Student: Which surface of the target does this binder cover? The target is the exonuclease subunit SbcD from Rhizobium leguminosarum, possibly just one domain of it, and the binder is an 81-residue minibinder.
Target sequence: MIRILHTADWHIGQTLRGFSREHEHRKVFERLEEIVVERDVDALVIAGDVFDSQNPSGEAQQLFYNTLVRLSRAHPRMAMVIAAATTMQLVDWKRHGLY
Starting binder sequence: PTVEINLNVNTVSIEEAEAEFQKAQDRAGVESEKIRRSNLRFFRMLLLILKKYVAAGYKVLLKVTVEPYFVLFEIKMTPLN

Tutor: It covers a strand near the start of the target, Ile2 to Ala8, and the helix beside it, from Val28 to Arg39. Nearby loops add Asp9 and Asp49. The patch is mixed: greasy at Leu5, Leu32 and Ile35, positive at Arg3, Arg31 and Arg39. The binder's last strand pairs backbone to backbone with the target's Ile2, Ile4 and His6, and its second helix lies over His6 and Asp9. Everything here is computed, not measured: the structures are models, and each change in binding is read from how a structure predictor rates that variant's interface.

Student: Take Asn39Val + Glu74Met. The binder's Asn39 hydrogen-bonds to the target's His6, and its Glu74 lies on Arg3 and forms salt bridges with Arg3 and Arg39. What happens to binding?

Tutor: It likely goes down, by a lot, so the starting design stays the parent. Val39 still rests on His6 but has no hydrogen bond, and Met74 touches Arg3 without any charge pairing. Lost polar and charged contacts probably explain the drop, though the pair can't tell us which swap matters more.

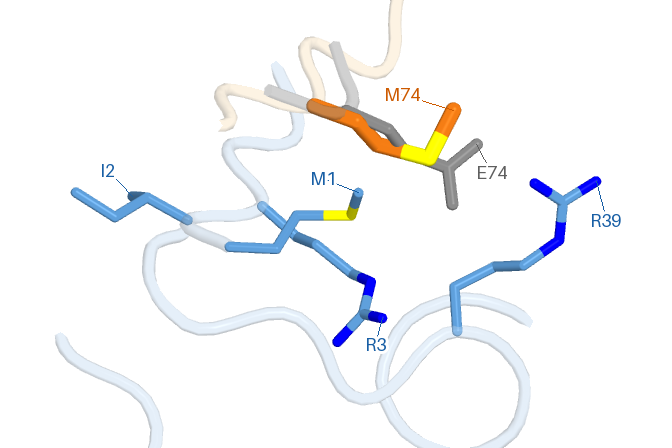
Close-up of Glu74Met, old side chain gray and new one orange, with the target's Met1, Ile2, Arg3 and Arg39 in blue. The close-ups each come from a single predicted structure, whose polar contacts are dashed; a bond that most other predictions lack is treated as absent in the text.

Student: Next, Phe70Ala. Phe70 sits on the binder's last strand, against the target's Leu5, Thr7, Arg31, Leu32 and Ile35. Rank it against the parent: which binds more strongly?

Tutor: The mutant, by prediction, so it becomes the new parent. Ala70 keeps only light contact with Leu5, His6, Thr7 and Leu32, and the binder's Tyr69 loses a hydrogen bond to the target's Glu24. The contacts don't explain a gain; they only suggest that a large aromatic isn't needed here.

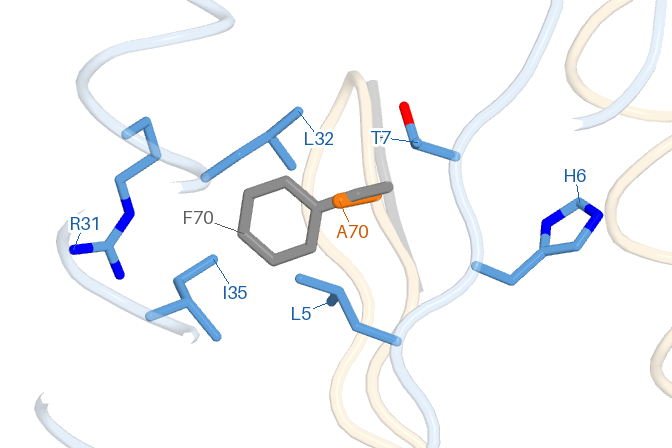
Close-up of Phe70Ala with the target's Leu5, His6, Thr7, Arg31, Leu32 and Ile35.

Student: Now Leu72Val. Leu72 packs against the target's Leu5 and Arg39. Is the mutant a stronger binder than the parent, or a weaker one?

Tutor: A weaker one, the model expects, and the parent stays. Val72 still meets Arg39 but no longer reaches Leu5. The binder's Thr65 picks up a hydrogen bond to Arg39, which apparently doesn't compensate. The shorter side chain probably leaves the greasy spot at Leu5 underfilled.

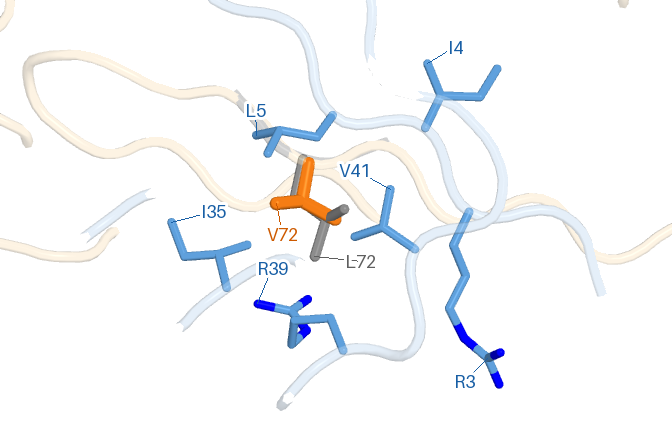
Close-up of Leu72Val with the target's Arg3, Ile4, Leu5, Ile35, Arg39 and Val41.

Student: What about Ile35Val + Lys63Thr? The binder's Ile35 only grazes the target's Ala8 and Asp9, while Lys63 sits near Arg39, positive facing positive. What happens to binding?

Tutor: It likely stays put, and the parent is kept. Val35 grazes the same two residues, and Thr63 makes no lasting contact. Valine is much like isoleucine, and removing the like charge near Arg39 brings no visible benefit in this pair.

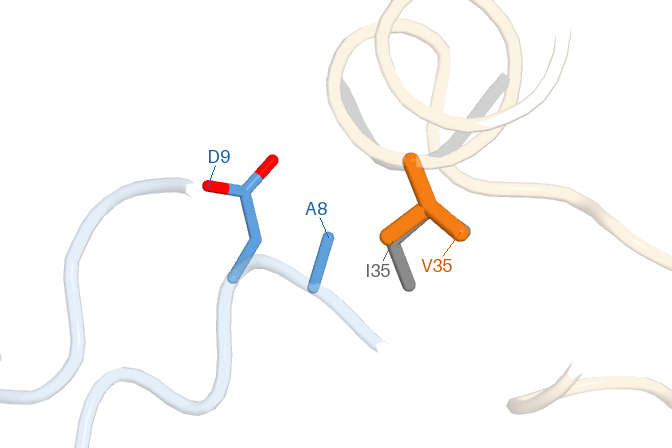
Close-up of Ile35Val with the target's Ala8 and Asp9.

Student: Same helix position, different chemistry: Ile35Arg + Glu67Lys. The old Ile35 has those light contacts, and Glu67 forms a salt bridge with the target's Arg31. Which binds more strongly, mutant or parent?

Tutor: The mutant is predicted to be stronger and becomes the parent. Arg35's side chain hydrogen-bonds to the backbone of the target's Ala8 and Asp9. Lys67 gives up the salt bridge and lies on the target's Ile35, while the binder's Tyr69 now packs on Arg31 and Leu32. A long, polar side chain plausibly suits the spot by Asp9, but the swaps came together, so neither earns sole credit.

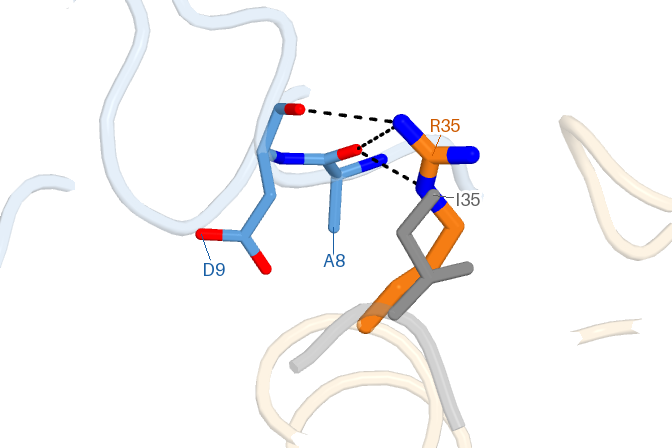
Close-up of Ile35Arg with the target's Ala8 and Asp9.

Student: Then Arg35His + Leu72Tyr. Arg35 holds the backbone of Ala8 and Asp9, and Leu72 packs on Leu5 and Arg39. Stronger than the parent, or weaker?

Tutor: Much weaker, by prediction; the parent stands. His35 packs on Ala8, with only its own backbone bonding to Asp9. Tyr72 spreads over Arg3, Leu5, Arg39 and Val41 and hydrogen-bonds to Arg39's backbone, yet the binder's Glu74 loses its salt bridge with Arg3. The bulkier ring may disturb that charge pair, but two swaps leave the cause open.

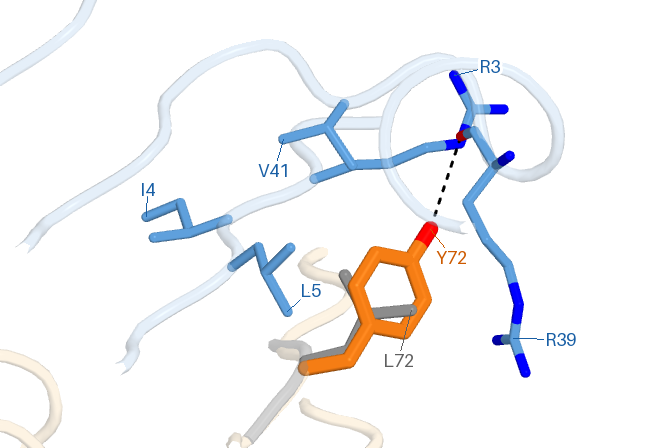
Close-up of Leu72Tyr with the target's Arg3, Ile4, Leu5, Arg39 and Val41.

Student: Let's test Glu74 alone, with Glu74Tyr. It still pairs with both Arg3 and Arg39 in the parent. What happens to binding?

Tutor: It likely goes down sharply, so the parent stays. Tyr74 packs on the target's Met1 and Arg3, but both salt bridges are gone. As this is a single swap, the loss belongs to position 74, and missing negative charge is the likely reason.

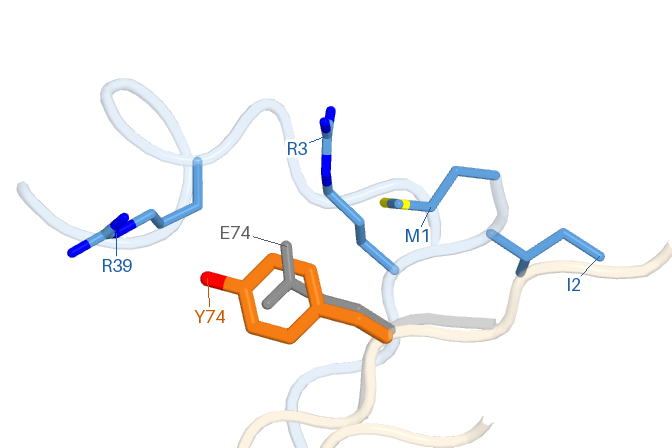
Close-up of Glu74Tyr with the target's Met1, Ile2, Arg3 and Arg39.

Student: Phe42His + Phe73Tyr, then. Phe42 packs on the target's Ile4, His6 and Val45, and Phe73 pairs backbone to backbone with Ile4. Which ranks higher, mutant or parent?

Tutor: The parent is expected to bind more strongly, and it remains. His42 touches only His6, while Tyr73 keeps the backbone pairing and also packs on Ile4. The likelier culprit is the smaller, more polar ring at 42, which leaves Ile4 and Val45 uncovered, though the pair doesn't prove it.

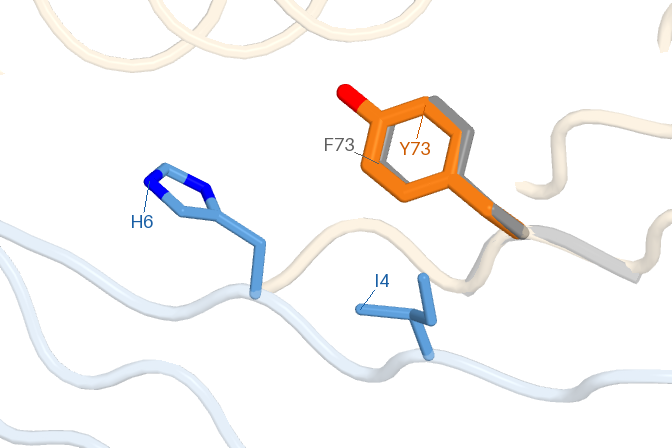
Close-up of Phe73Tyr with the target's Ile4 and His6.

Student: Now Phe73Ala + Ile75Lys, two strand residues that pair through their backbones with Ile4 and Ile2. Is this a stronger binder or a weaker one?

Tutor: A far weaker one, according to the prediction; no change of parent. The model can't place this mutant reliably, so there are no new contacts to compare. Losing two greasy side chains may unsettle the strand, but that is a guess.

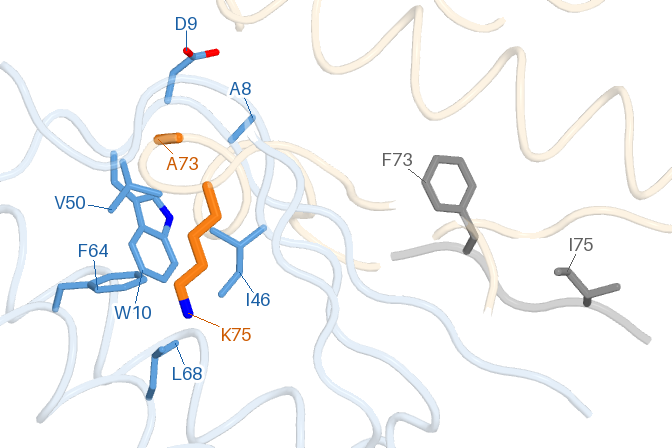
Close-up of Phe73Ala + Ile75Lys, laid onto the earlier design's pose, with the target's Ala8, Asp9, Trp10, Ile46, Val50, Phe64 and Leu68.

Student: Could we see Leu72Tyr by itself? Leu72 still sits on Leu5 and Arg39. What happens to binding?

Tutor: It likely drops a great deal, and the parent holds. Tyr72 makes the same broad contacts as before, including the bond to Arg39's backbone, and Glu74 again loses Arg3. So tyrosine at 72 is harmful by itself in the model, probably because its bulk costs more than its added contacts return.

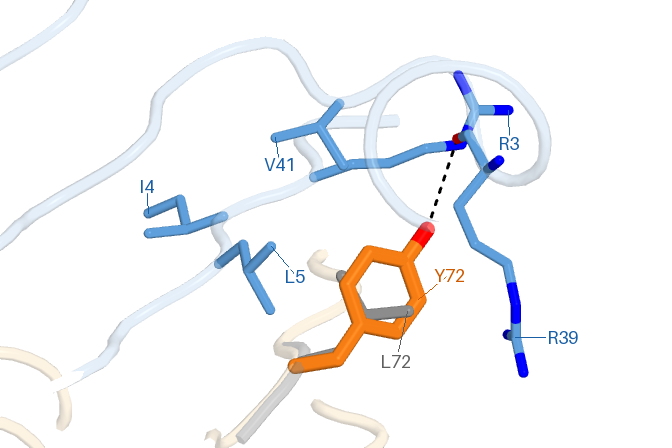
Close-up of Leu72Tyr as a single swap, with the target's Arg3, Ile4, Leu5, Arg39 and Val41.

Student: Lys34Arg + Glu74Leu next. In the parent, Lys34 forms a salt bridge with the target's Asp49, and Glu74 bridges Arg3 and Arg39. Which binds more strongly?

Tutor: The parent, by a wide predicted margin, so it stays. Arg34 keeps the Asp49 bridge and adds packing and a hydrogen bond at His11. Leu74 packs on Met1 and Arg3 but carries no charge. Losing the glutamate probably outweighs anything gained at 34.

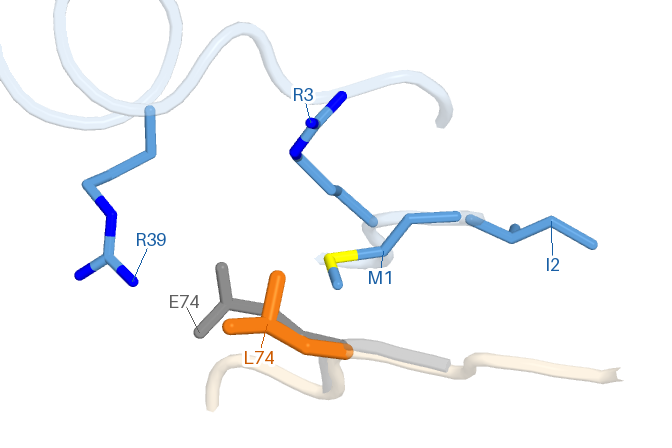
Close-up of Glu74Leu with the target's Met1, Ile2, Arg3 and Arg39.

Student: And Tyr69Gln + Leu72Trp? Tyr69 bonds through its backbone to Thr7 and packs on Val28, Arg31 and Leu32; Leu72 has its usual contacts. Stronger or weaker?

Tutor: Much weaker, the model predicts, and the parent is unchanged. Gln69 has no lasting contact with the target. Trp72 covers Arg3, Leu5, Ile35, Arg39 and Val41, while the binder's Lys67 and Lys76 lose their contacts with Ile35 and Met1. A lost aromatic and an oversized one could both contribute.

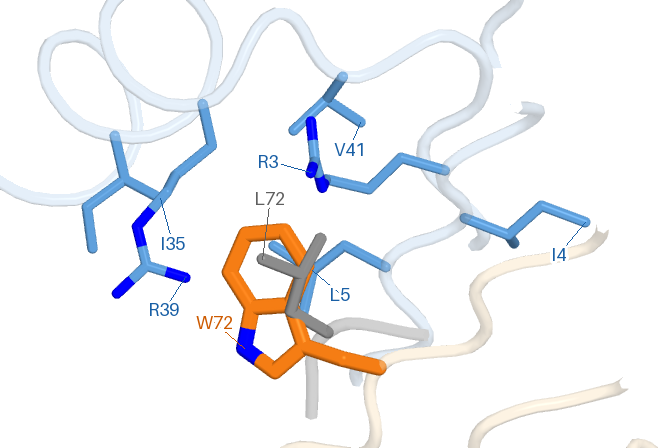
Close-up of Leu72Trp with the target's Arg3, Ile4, Leu5, Ile35, Arg39 and Val41.

Student: Try Lys67Ser + Glu74Pro. Lys67 lies on the target's Ile35, and Glu74 holds the two arginines. What happens to binding?

Tutor: It likely falls steeply, leaving the parent in place. Ser67 is too short to keep a steady contact, and Pro74 only brushes Met1, Ile2 and Arg3. The lost charge at 74 is again a likely cause, with the share from 67 unknown.

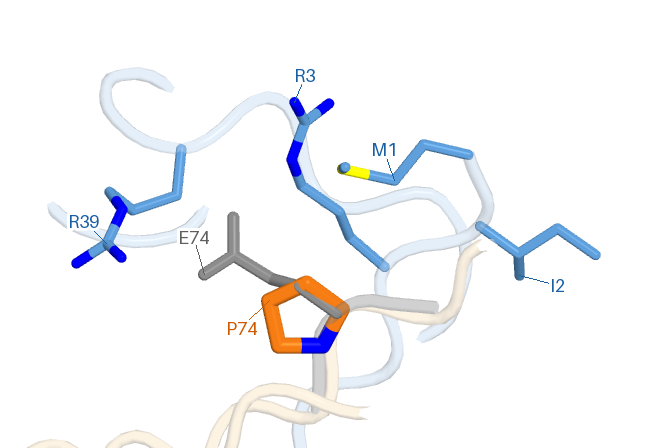
Close-up of Glu74Pro with the target's Met1, Ile2, Arg3 and Arg39.

Student: How does Phe42Asn + Ile75Gln rank against the parent? Phe42 covers Ile4, His6 and Val45, and Ile75 pairs with Ile2's backbone.

Tutor: The parent is predicted to be far stronger and stays. Asn42 packs on and hydrogen-bonds to His6 but leaves Ile4 and Val45. Gln75 keeps its backbone pairing and packs on Ile2. The binder's Ser38 gains a hydrogen bond to His6 as Asn39 loses its own. A small polar group probably can't replace the phenylalanine's greasy cover.

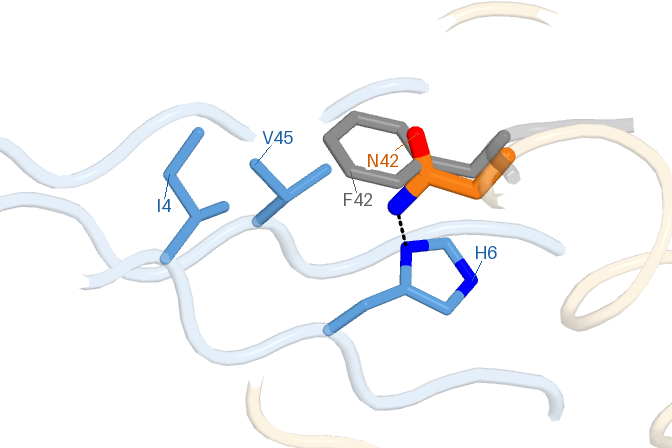
Close-up of Phe42Asn with the target's Ile4, His6 and Val45.

Student: Tyr69Asp puts a negative charge near Arg31, where Tyr69 now packs along with Val28 and Leu32. Stronger binder, or weaker?

Tutor: Much weaker, by prediction, so the parent remains. Asp69 does form a salt bridge with Arg31 and keeps both the backbone bond to Thr7 and contact with Val28, but it loses Leu32. The new charge pair apparently doesn't repay the lost aromatic surface.

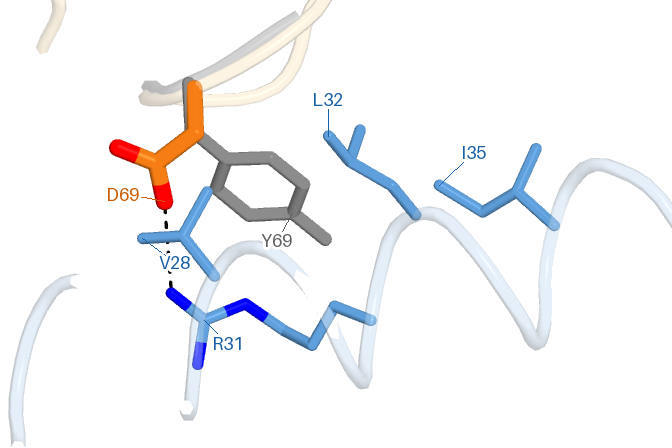
Close-up of Tyr69Asp with the target's Val28, Arg31, Leu32 and Ile35.

Student: Ser38Val + Glu74Trp: Ser38 lightly touches His6, Ala8, Asp9 and Ala47, and Glu74 is as before. What happens to binding?

Tutor: It likely goes down a lot; the parent is retained. Val38 packs on Ala8, Ala47 and Gly48, and Trp74 lies on Arg3 with no salt bridge. More greasy contact doesn't seem to make up for the missing charge, though valine's own effect stays hidden.

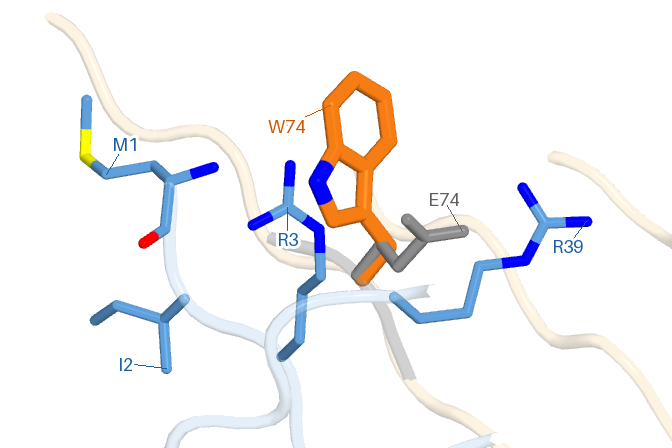
Close-up of Glu74Trp with the target's Met1, Ile2, Arg3 and Arg39.

Student: And Phe42Lys + Ile75Asn, at the same phenylalanine over Ile4, His6 and Val45 and the same strand partner of Ile2? Which binds more strongly?

Tutor: The parent, by a large predicted margin. The mutant's placement is too uncertain to read contacts from. A charged lysine is a poor match for a greasy pocket, which may be part of it.

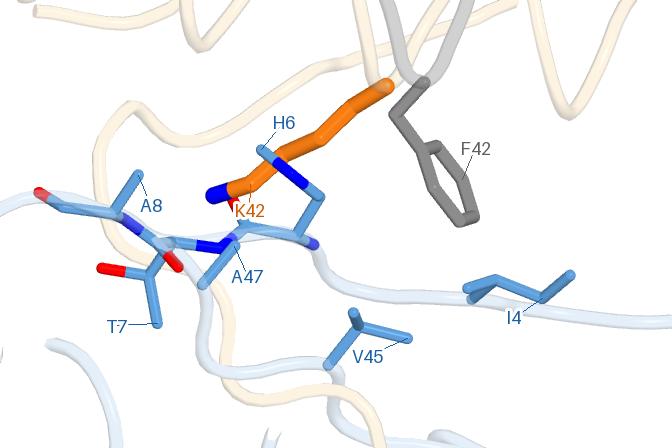
Close-up of Phe42Lys, laid onto the earlier design's pose, with the target's Ile4, His6, Thr7, Ala8, Val45 and Ala47.

Student: So which design ends up best?

Tutor: The parent we've been holding: the start plus Phe70Ala, Ile35Arg and Glu67Lys. It is predicted to bind far better than the start, though whether it really binds is unknown.
Final binder sequence: PTVEINLNVNTVSIEEAEAEFQKAQDRAGVESEKRRRSNLRFFRMLLLILKKYVAAGYKVLLKVTVKPYAVLFEIKMTPLN

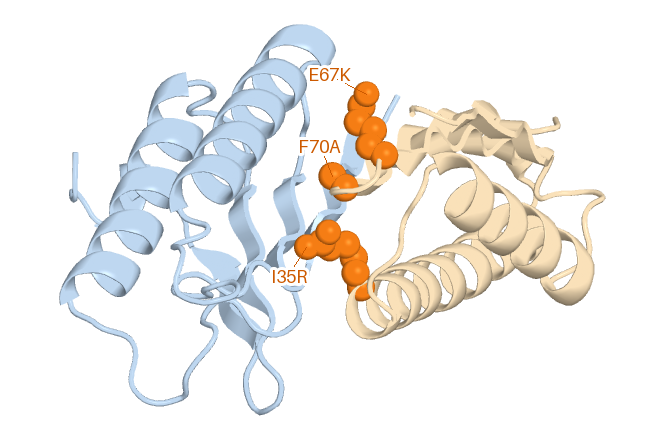
The whole final complex, target pale blue and binder pale orange, with the side chains that differ from the start as orange spheres.

Student: What does this target want from a binder, then?

Tutor: The predictions favor a glutamate at 74, facing Arg3 and Arg39: all five replacements are much weaker, and tyrosine shows it alone. They favor leucine at 72, since valine is too small, tyrosine too much, and tryptophan fails in a pair. Tyrosine suits 69, where aspartate alone is costly. Phenylalanine at 42 looks right for Ile4 and Val45, but its polar replacements were all tested in pairs. The same doubt covers Asn39 with His6, and the greasy strand residues 73 and 75.

At 70, small beats large. At 35, an arginine reaching the backbone of Ala8 and Asp9 looks useful, though its gain came alongside Lys67. What to avoid is uncharged side chains opposite the two arginines, bulky rings at 72, and polar groups over the greasy patch. And don't just count contacts: several mutants gain some and are still predicted to bind worse.